# Designing a minibinder against a Halonotius dUTPase

How can a small protein grip a surface that water already serves well? This site on deoxyuridine 5'-triphosphate nucleotidohydrolase (dUTPase) from Halonotius consists mostly of strands and loops, with acidic, basic and neutral polar groups interspersed with small nonpolar patches. Any polar group that a binder covers gives up water and needs a partner in return.

Target sequence: MFESGAFVGQQLTPISDTQIQPNGVDLTAAAIYEQTTAGRINREGKTIGDRREIEADDGVFTLDPGTYILQYAETVRVPDNHIGFIYPRSSLMRNSCMLHTAVWDAGYEGKGEGLLEVHHEIEIEEGARVGQLVFAKADHEDTYDGDYQGEHIDTE

Starting binder, 89 residues: GELSEEEKREREVARIMAELYAEKGVSLNDNGTVNLSLEAYLEIRKKAREKGISNEEMNDAWNKIFEEARKKGKKKLTLEDMLKLLGLI

All structures and binding changes here are computed by a model, and none is measured. Each mutant carries one or two swaps in the binder and is compared with the reference, the best design up to that point.

## 1. G32->D

Where does the G32->D mutant land relative to the reference?

Prediction: On par. Binder loop residue G32 has no lasting contact with the target, and aspartate only grazes target R77. Elsewhere, binder R49 loses its salt bridge to target E53. The swap is not kept.

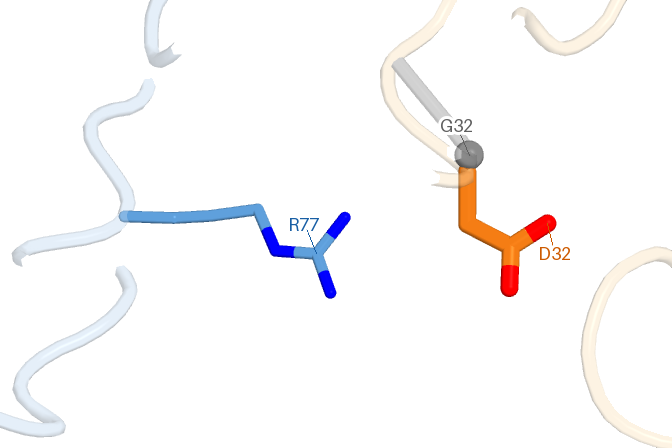
G32->D near target R77, with the old side chain in gray, the new one in orange and target residues in blue. The close-ups each come from a single predicted structure, whose polar contacts are dashed; the description keeps to bonds found in a majority of the models.

## 2. R45->Y and K64->T

What verdict would you give R45->Y with K64->T for binding the target?

Prediction: Very unfavourable; the model finds no reliable placement for the binder. In helix 2, binder R45 hydrogen-bonds to the backbone of target A30 and pairs with target E126, a salt bridge that tyrosine cannot form. Binder K64, in helix 3, makes no regular contact, so losing the arginine is the likelier cause, though neither swap is tested alone.

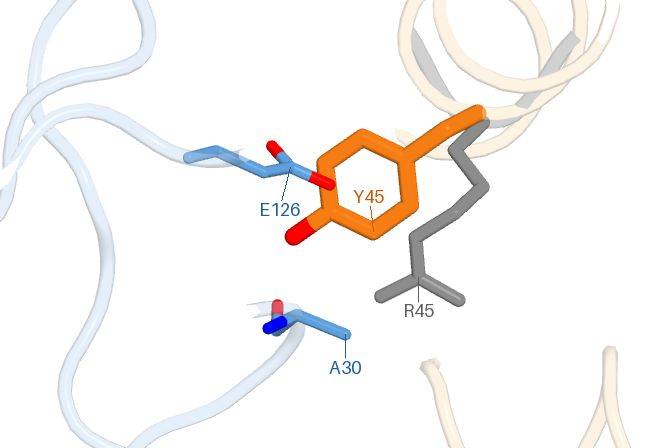
R45->Y, laid onto the earlier pose, with target A30 and E126.

## 3. N55->S and E56->D

Briefly: N55->S plus E56->D, and binding?

Prediction: The pair improves it. In helix 3, binder N55 lies against target A31 and hydrogen-bonds to target Y33 and Q71, while binder E56 only brushes Y33. Afterwards, S55 bonds to target E53 through both backbone and side chain, and D56 takes over the bond to Y33. Binder R45 also settles against target A30.

The shorter side chains may fit this polar patch more comfortably, but the credit belongs to the pair. This mutant becomes the reference.

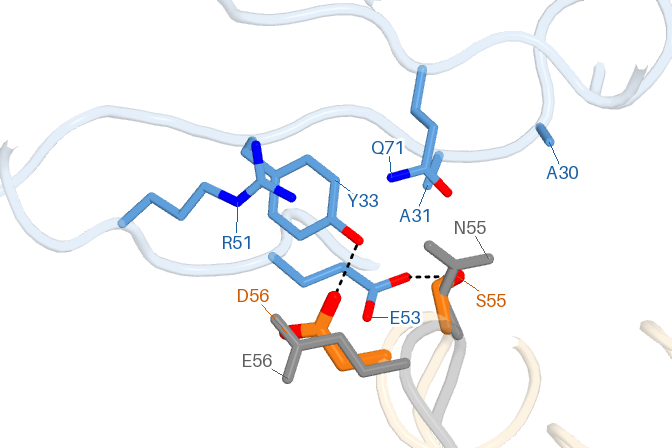
N55->S and E56->D with target A31, Y33, E53 and Q71.

## 4. R49->W and S55->F

Where does the mutant with R49->W and S55->F land relative to the reference?

Prediction: Far below it, with no dependable binding arrangement. Binder R49, in helix 2, forms a salt bridge with target E126, and binder S55 bonds to target E53. Bulky aromatics plausibly make poor partners for these carboxylates, although either swap could be responsible.

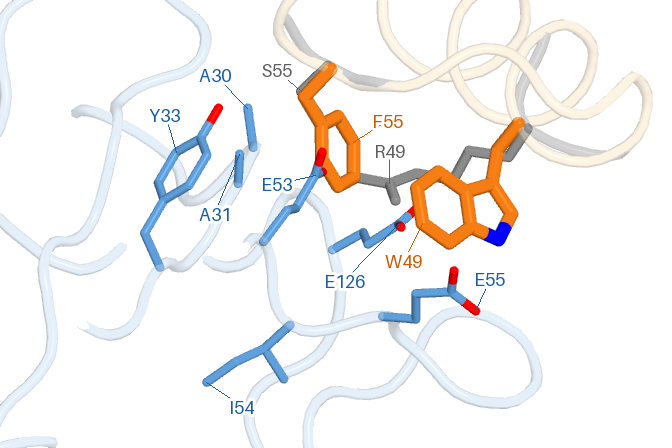
R49->W and S55->F, laid onto the earlier pose, with target Y33, E53 and E126.

## 5. Y41->M and R49->Y

What verdict would you give Y41->M with R49->Y?

Prediction: Binding falls sharply, and the complex becomes uncertain. Binder Y41, in helix 2, rests against target P14 and A73 and hydrogen-bonds to target K111. Methionine has neither its ring nor its hydroxyl, while tyrosine at binder position 49 lacks the charge that pairs with target E126. The two losses cannot be separated.

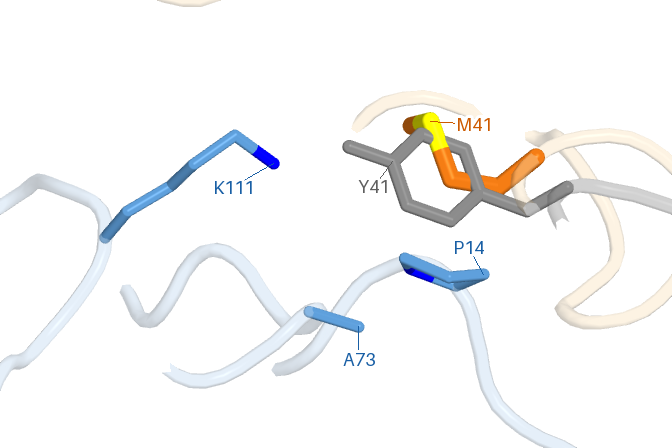
Y41->M with target P14, A73 and K111.

## 6. L38->M and Y41->L

Briefly: L38->M plus Y41->L, and binding?

Prediction: They impair it severely, leaving no trustworthy model of the complex. Binder L38, in helix 2, fits against target Q19 and T28, and its backbone bonds to target S16. Both replacements are hydrophobic, but methionine changes the shape at position 38, and leucine at 41 cannot bond to target K111. Either change may matter.

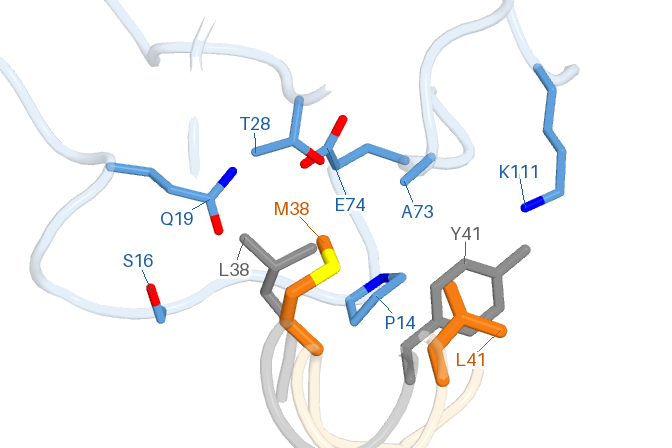
L38->M and Y41->L with target P14, Q19, T28, A73 and K111.

## 7. Y41->I

Where does Y41->I alone land relative to the reference?

Prediction: Far below it; the model cannot settle on a bound position. This time the loss traces to binder position 41 alone. Isoleucine is nonpolar, but it probably cannot cover target P14 and A73 as a flat ring does, and it offers target K111 no hydrogen bond.

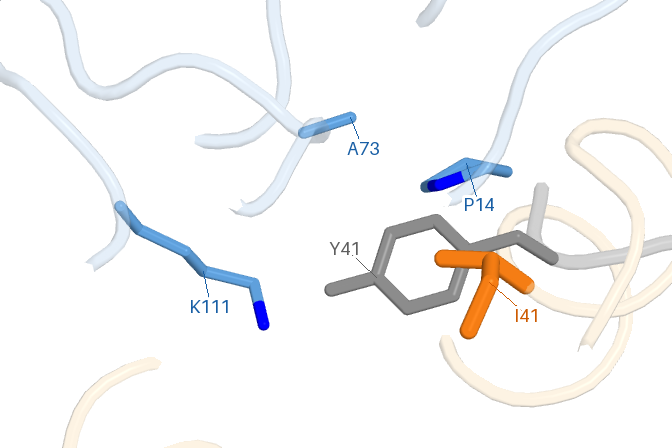
Y41->I with target P14, A73 and K111.

## 8. Y41->V

What verdict would you give Y41->V?

Prediction: Strongly unfavourable; binding drops a long way. Binder V41 still touches target P14, as binder L38 now does too, but no longer reaches target A73 or K111. The backbone bond between binder L36 and target I15 disappears, as does the packing of binder R45 against target A30.

With every aliphatic replacement faring badly, the site seems to need tyrosine's reach, ring or hydroxyl, perhaps all together.

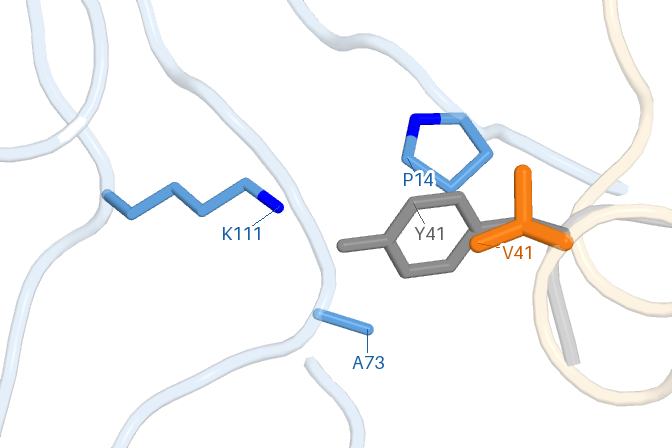
Y41->V with target P14, A73 and K111.

## 9. T33->E and E39->T

Briefly: T33->E plus E39->T, and binding?

Prediction: They impair it greatly. Binder loop residue 33 trades its contact with target T13 for a salt bridge to target R77, while residue 39, in helix 2, loses its hydrogen bond to target S16. Bonds from binder N31, L36 and L38 to target Q10, I15 and S16, respectively, also vanish. An exposed salt bridge apparently cannot repay such loosening, whichever swap causes it.

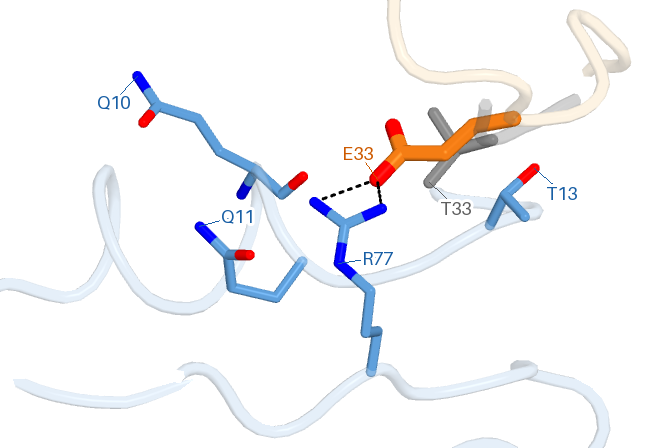
T33->E with target Q10, T13 and R77.

## 10. E39->S and R49->F

Where does the mutant with E39->S and R49->F land?

Prediction: Far below the reference, without a credible docking position. Serine at binder position 39 may be too short to reach target S16, and phenylalanine at 49 cannot pair with target E126. Every aromatic tried at 49 accompanies a large loss, but always alongside another swap.

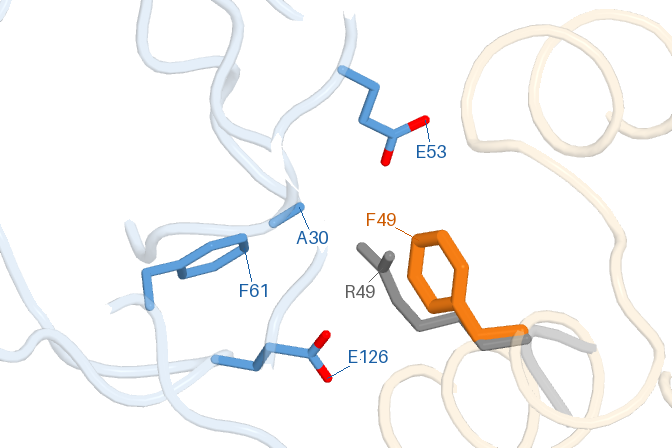
R49->F, laid onto the earlier pose, with target E53 and E126.

## 11. R45->M and D60->S

What verdict would you give R45->M with D60->S?

Prediction: Very unfavourable, and the binder shifts on the target. Binder R45 lies against target A30 and bonds to its backbone, whereas M45 holds no contact. Binder D60, in helix 3, only skims target T155, and S60 loses even that. Methionine keeps much of arginine's length, which suggests that the charged, hydrogen-bonding tip matters, though the swap is not isolated.

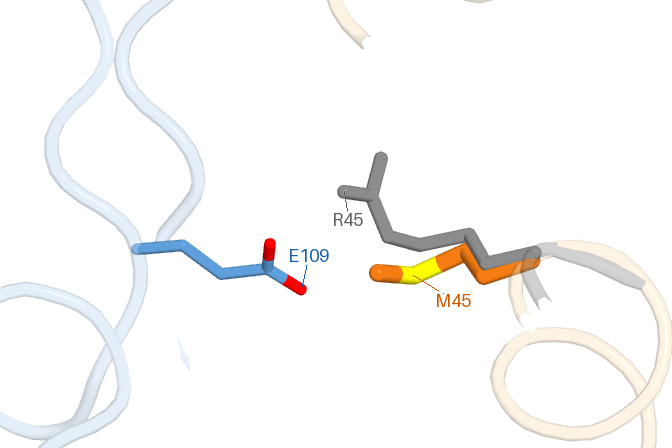
R45->M with target E109, the old binder laid onto the new pose.

## 12. L38->V and R45->I

Briefly: L38->V plus R45->I, and binding?

Prediction: They impair it badly, and no convincing complex emerges. Valine shortens the binder side chain that meets target Q19 and T28, and isoleucine cannot replace the bond from binder R45 to target A30. Both are also beta-branched, which may suit helix 2 less well. The blame remains undivided.

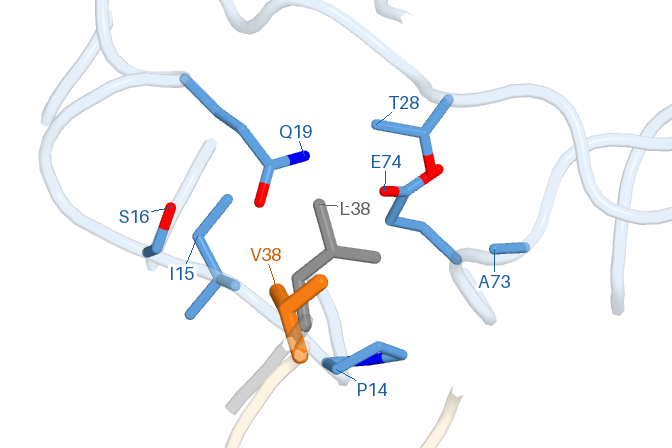
L38->V with target S16, Q19 and T28.

## 13. N63->D and E67->S

Where does the mutant with N63->D and E67->S land?

Prediction: About level with the reference. In helix 3, binder N63 bonds to the backbone of target H152 and I153 and touches I153 and D154, while binder E67 sits near the like charge of D154. Neither replacement keeps a contact. Lost bonds and relieved repulsion may cancel, or this tail of the target may contribute little. The reference stands.

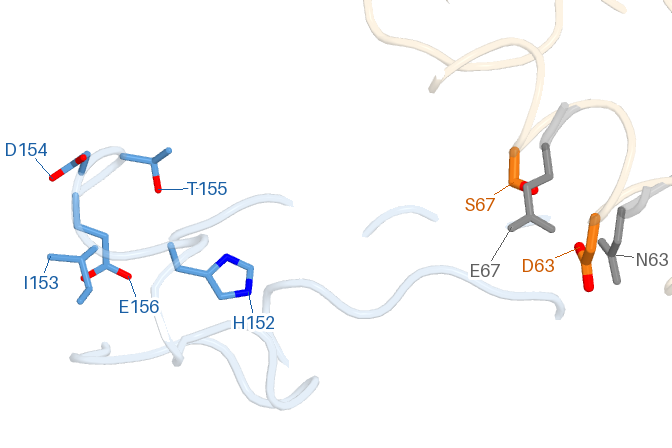
N63->D and E67->S with target H152, I153 and D154.

## 14. L28->M

What verdict would you give L28->M?

Prediction: Neutral; binding is essentially flat. Neither leucine nor methionine at this binder loop position engages the target, so a conservative swap has little to change. Binder R70 comes near the like charge of target R77, at no evident cost. The swap is left behind.

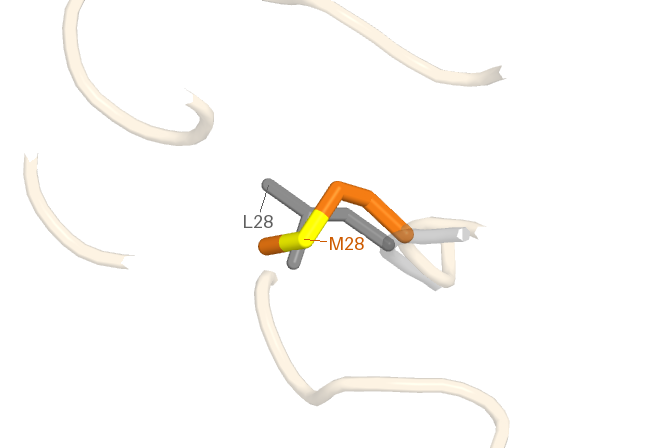
L28->M, with no target residue close enough to be drawn.

## 15. N59->D and E67->Q

Briefly: N59->D plus E67->Q, and binding?

Prediction: They impair it. At binder position 59, in helix 3, aspartate keeps the hydrogen bond to target Q71 and the contact with target K111, but loses touch with target H152. Binder Q67 no longer repels target D154, and binder D56 gains a salt bridge to target R51. These contacts do not readily explain the drop, though partly burying a new charge at 59 could be costly.

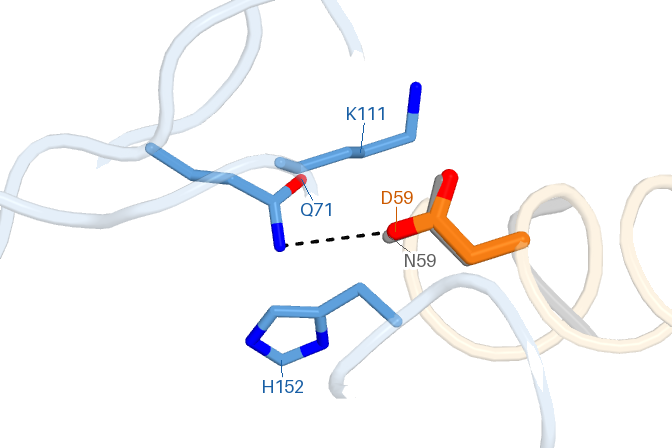
N59->D with target Q71, K111 and H152.

## 16. T33->L

Where does the T33->L mutant land relative to the reference?

Prediction: Above it. Binder T33 touches only target T13, whereas leucine spreads across target Q11, L12, T13 and R77. Binder N31 gives up its bond to the backbone of target Q10, but the broader packing seems to outweigh this. Even polar residues have carbon-rich stretches that leucine can cover, which may explain the contrast with the mutant carrying glutamate here. This design becomes the reference.

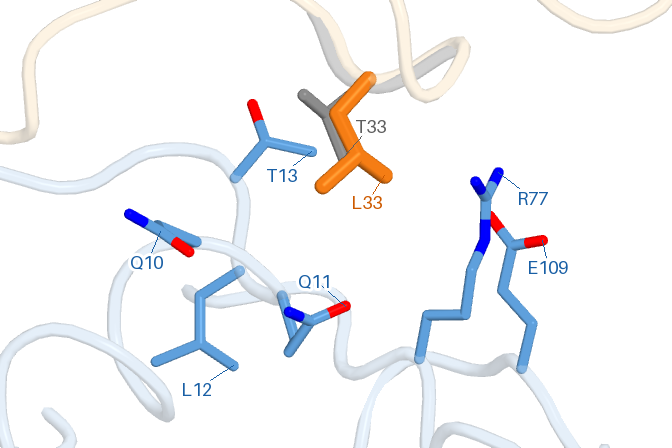
T33->L with target Q11, L12, T13 and R77.

## 17. L38->R and S54->T

What verdict would you give L38->R with S54->T?

Prediction: Highly unfavourable; the binder's placement becomes unreliable. Arginine brings length and charge to the spot where binder L38 nestles against target Q19 and T28. Binder loop residue S54 makes only glancing contact with target E53, so position 38 is the stronger suspect, though unproven.

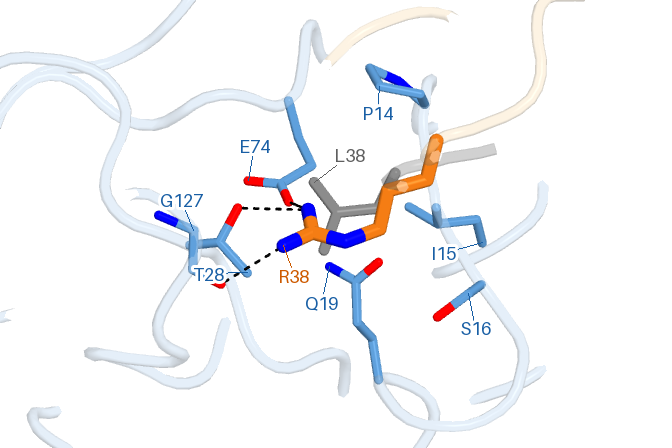
L38->R with target S16, Q19 and T28.

## 18. V34->I and L42->A

Briefly: V34->I plus L42->A, and binding?

Prediction: They impair it. Binder loop residue 34 keeps its hydrogen bond to target T13, as expected for a bond made by the backbone. In helix 2, trimming binder L42 to alanine removes the contact with target G127, the more apparent explanation for the loss.

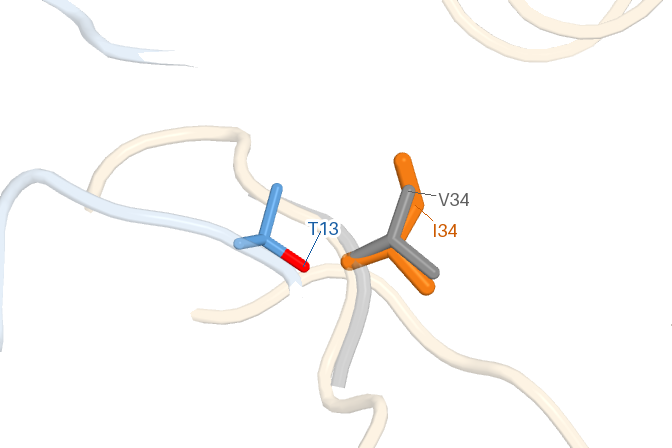
V34->I with target T13.

## What this target wants from a binder

The best design is mutant 16, which carries T33->L, N55->S and E56->D. It is predicted to bind far better than the starting design, with a confidently modelled interface.

Final sequence: GELSEEEKREREVARIMAELYAEKGVSLNDNGLVNLSLEAYLEIRKKAREKGISSDEMNDAWNKIFEEARKKGKKKLTLEDMLKLLGLI

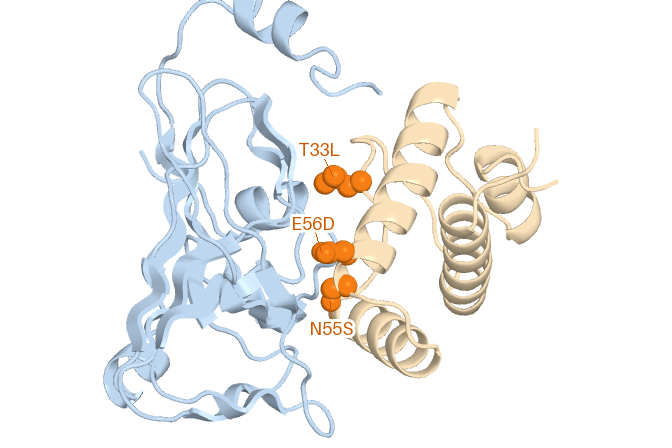
The final complex, with the target in pale blue, the binder in pale orange and the side chains changed by T33->L, N55->S and E56->D as orange spheres.

The predictions favor a binder loop whose backbone, at V34 and L36, bonds to target T13 and I15, with leucine at 33 covering target Q11 through T13 and R77.

In binder helix 2, the clearest preference is tyrosine at 41, facing target P14, A73 and K111. Paired swaps also support keeping leucines at 38 and 42 against target Q19, T28 and G127, glutamate at 39 for target S16, and arginines at 45 and 49 by target A30 and E126.

In binder helix 3, the model favors the short polar pair S55 and D56 for target E53 and Y33, and tentatively a neutral N59 for target Q71. Binder W62 also rests against target T13 but is untested. Positions 28, 32, 63 and 67 tolerate some change.

The predictions argue against aliphatic replacements for Y41, uncharged replacements for R45 or R49, aromatic bulk at 55, and gaining a salt bridge at the expense of the loop's backbone bonds.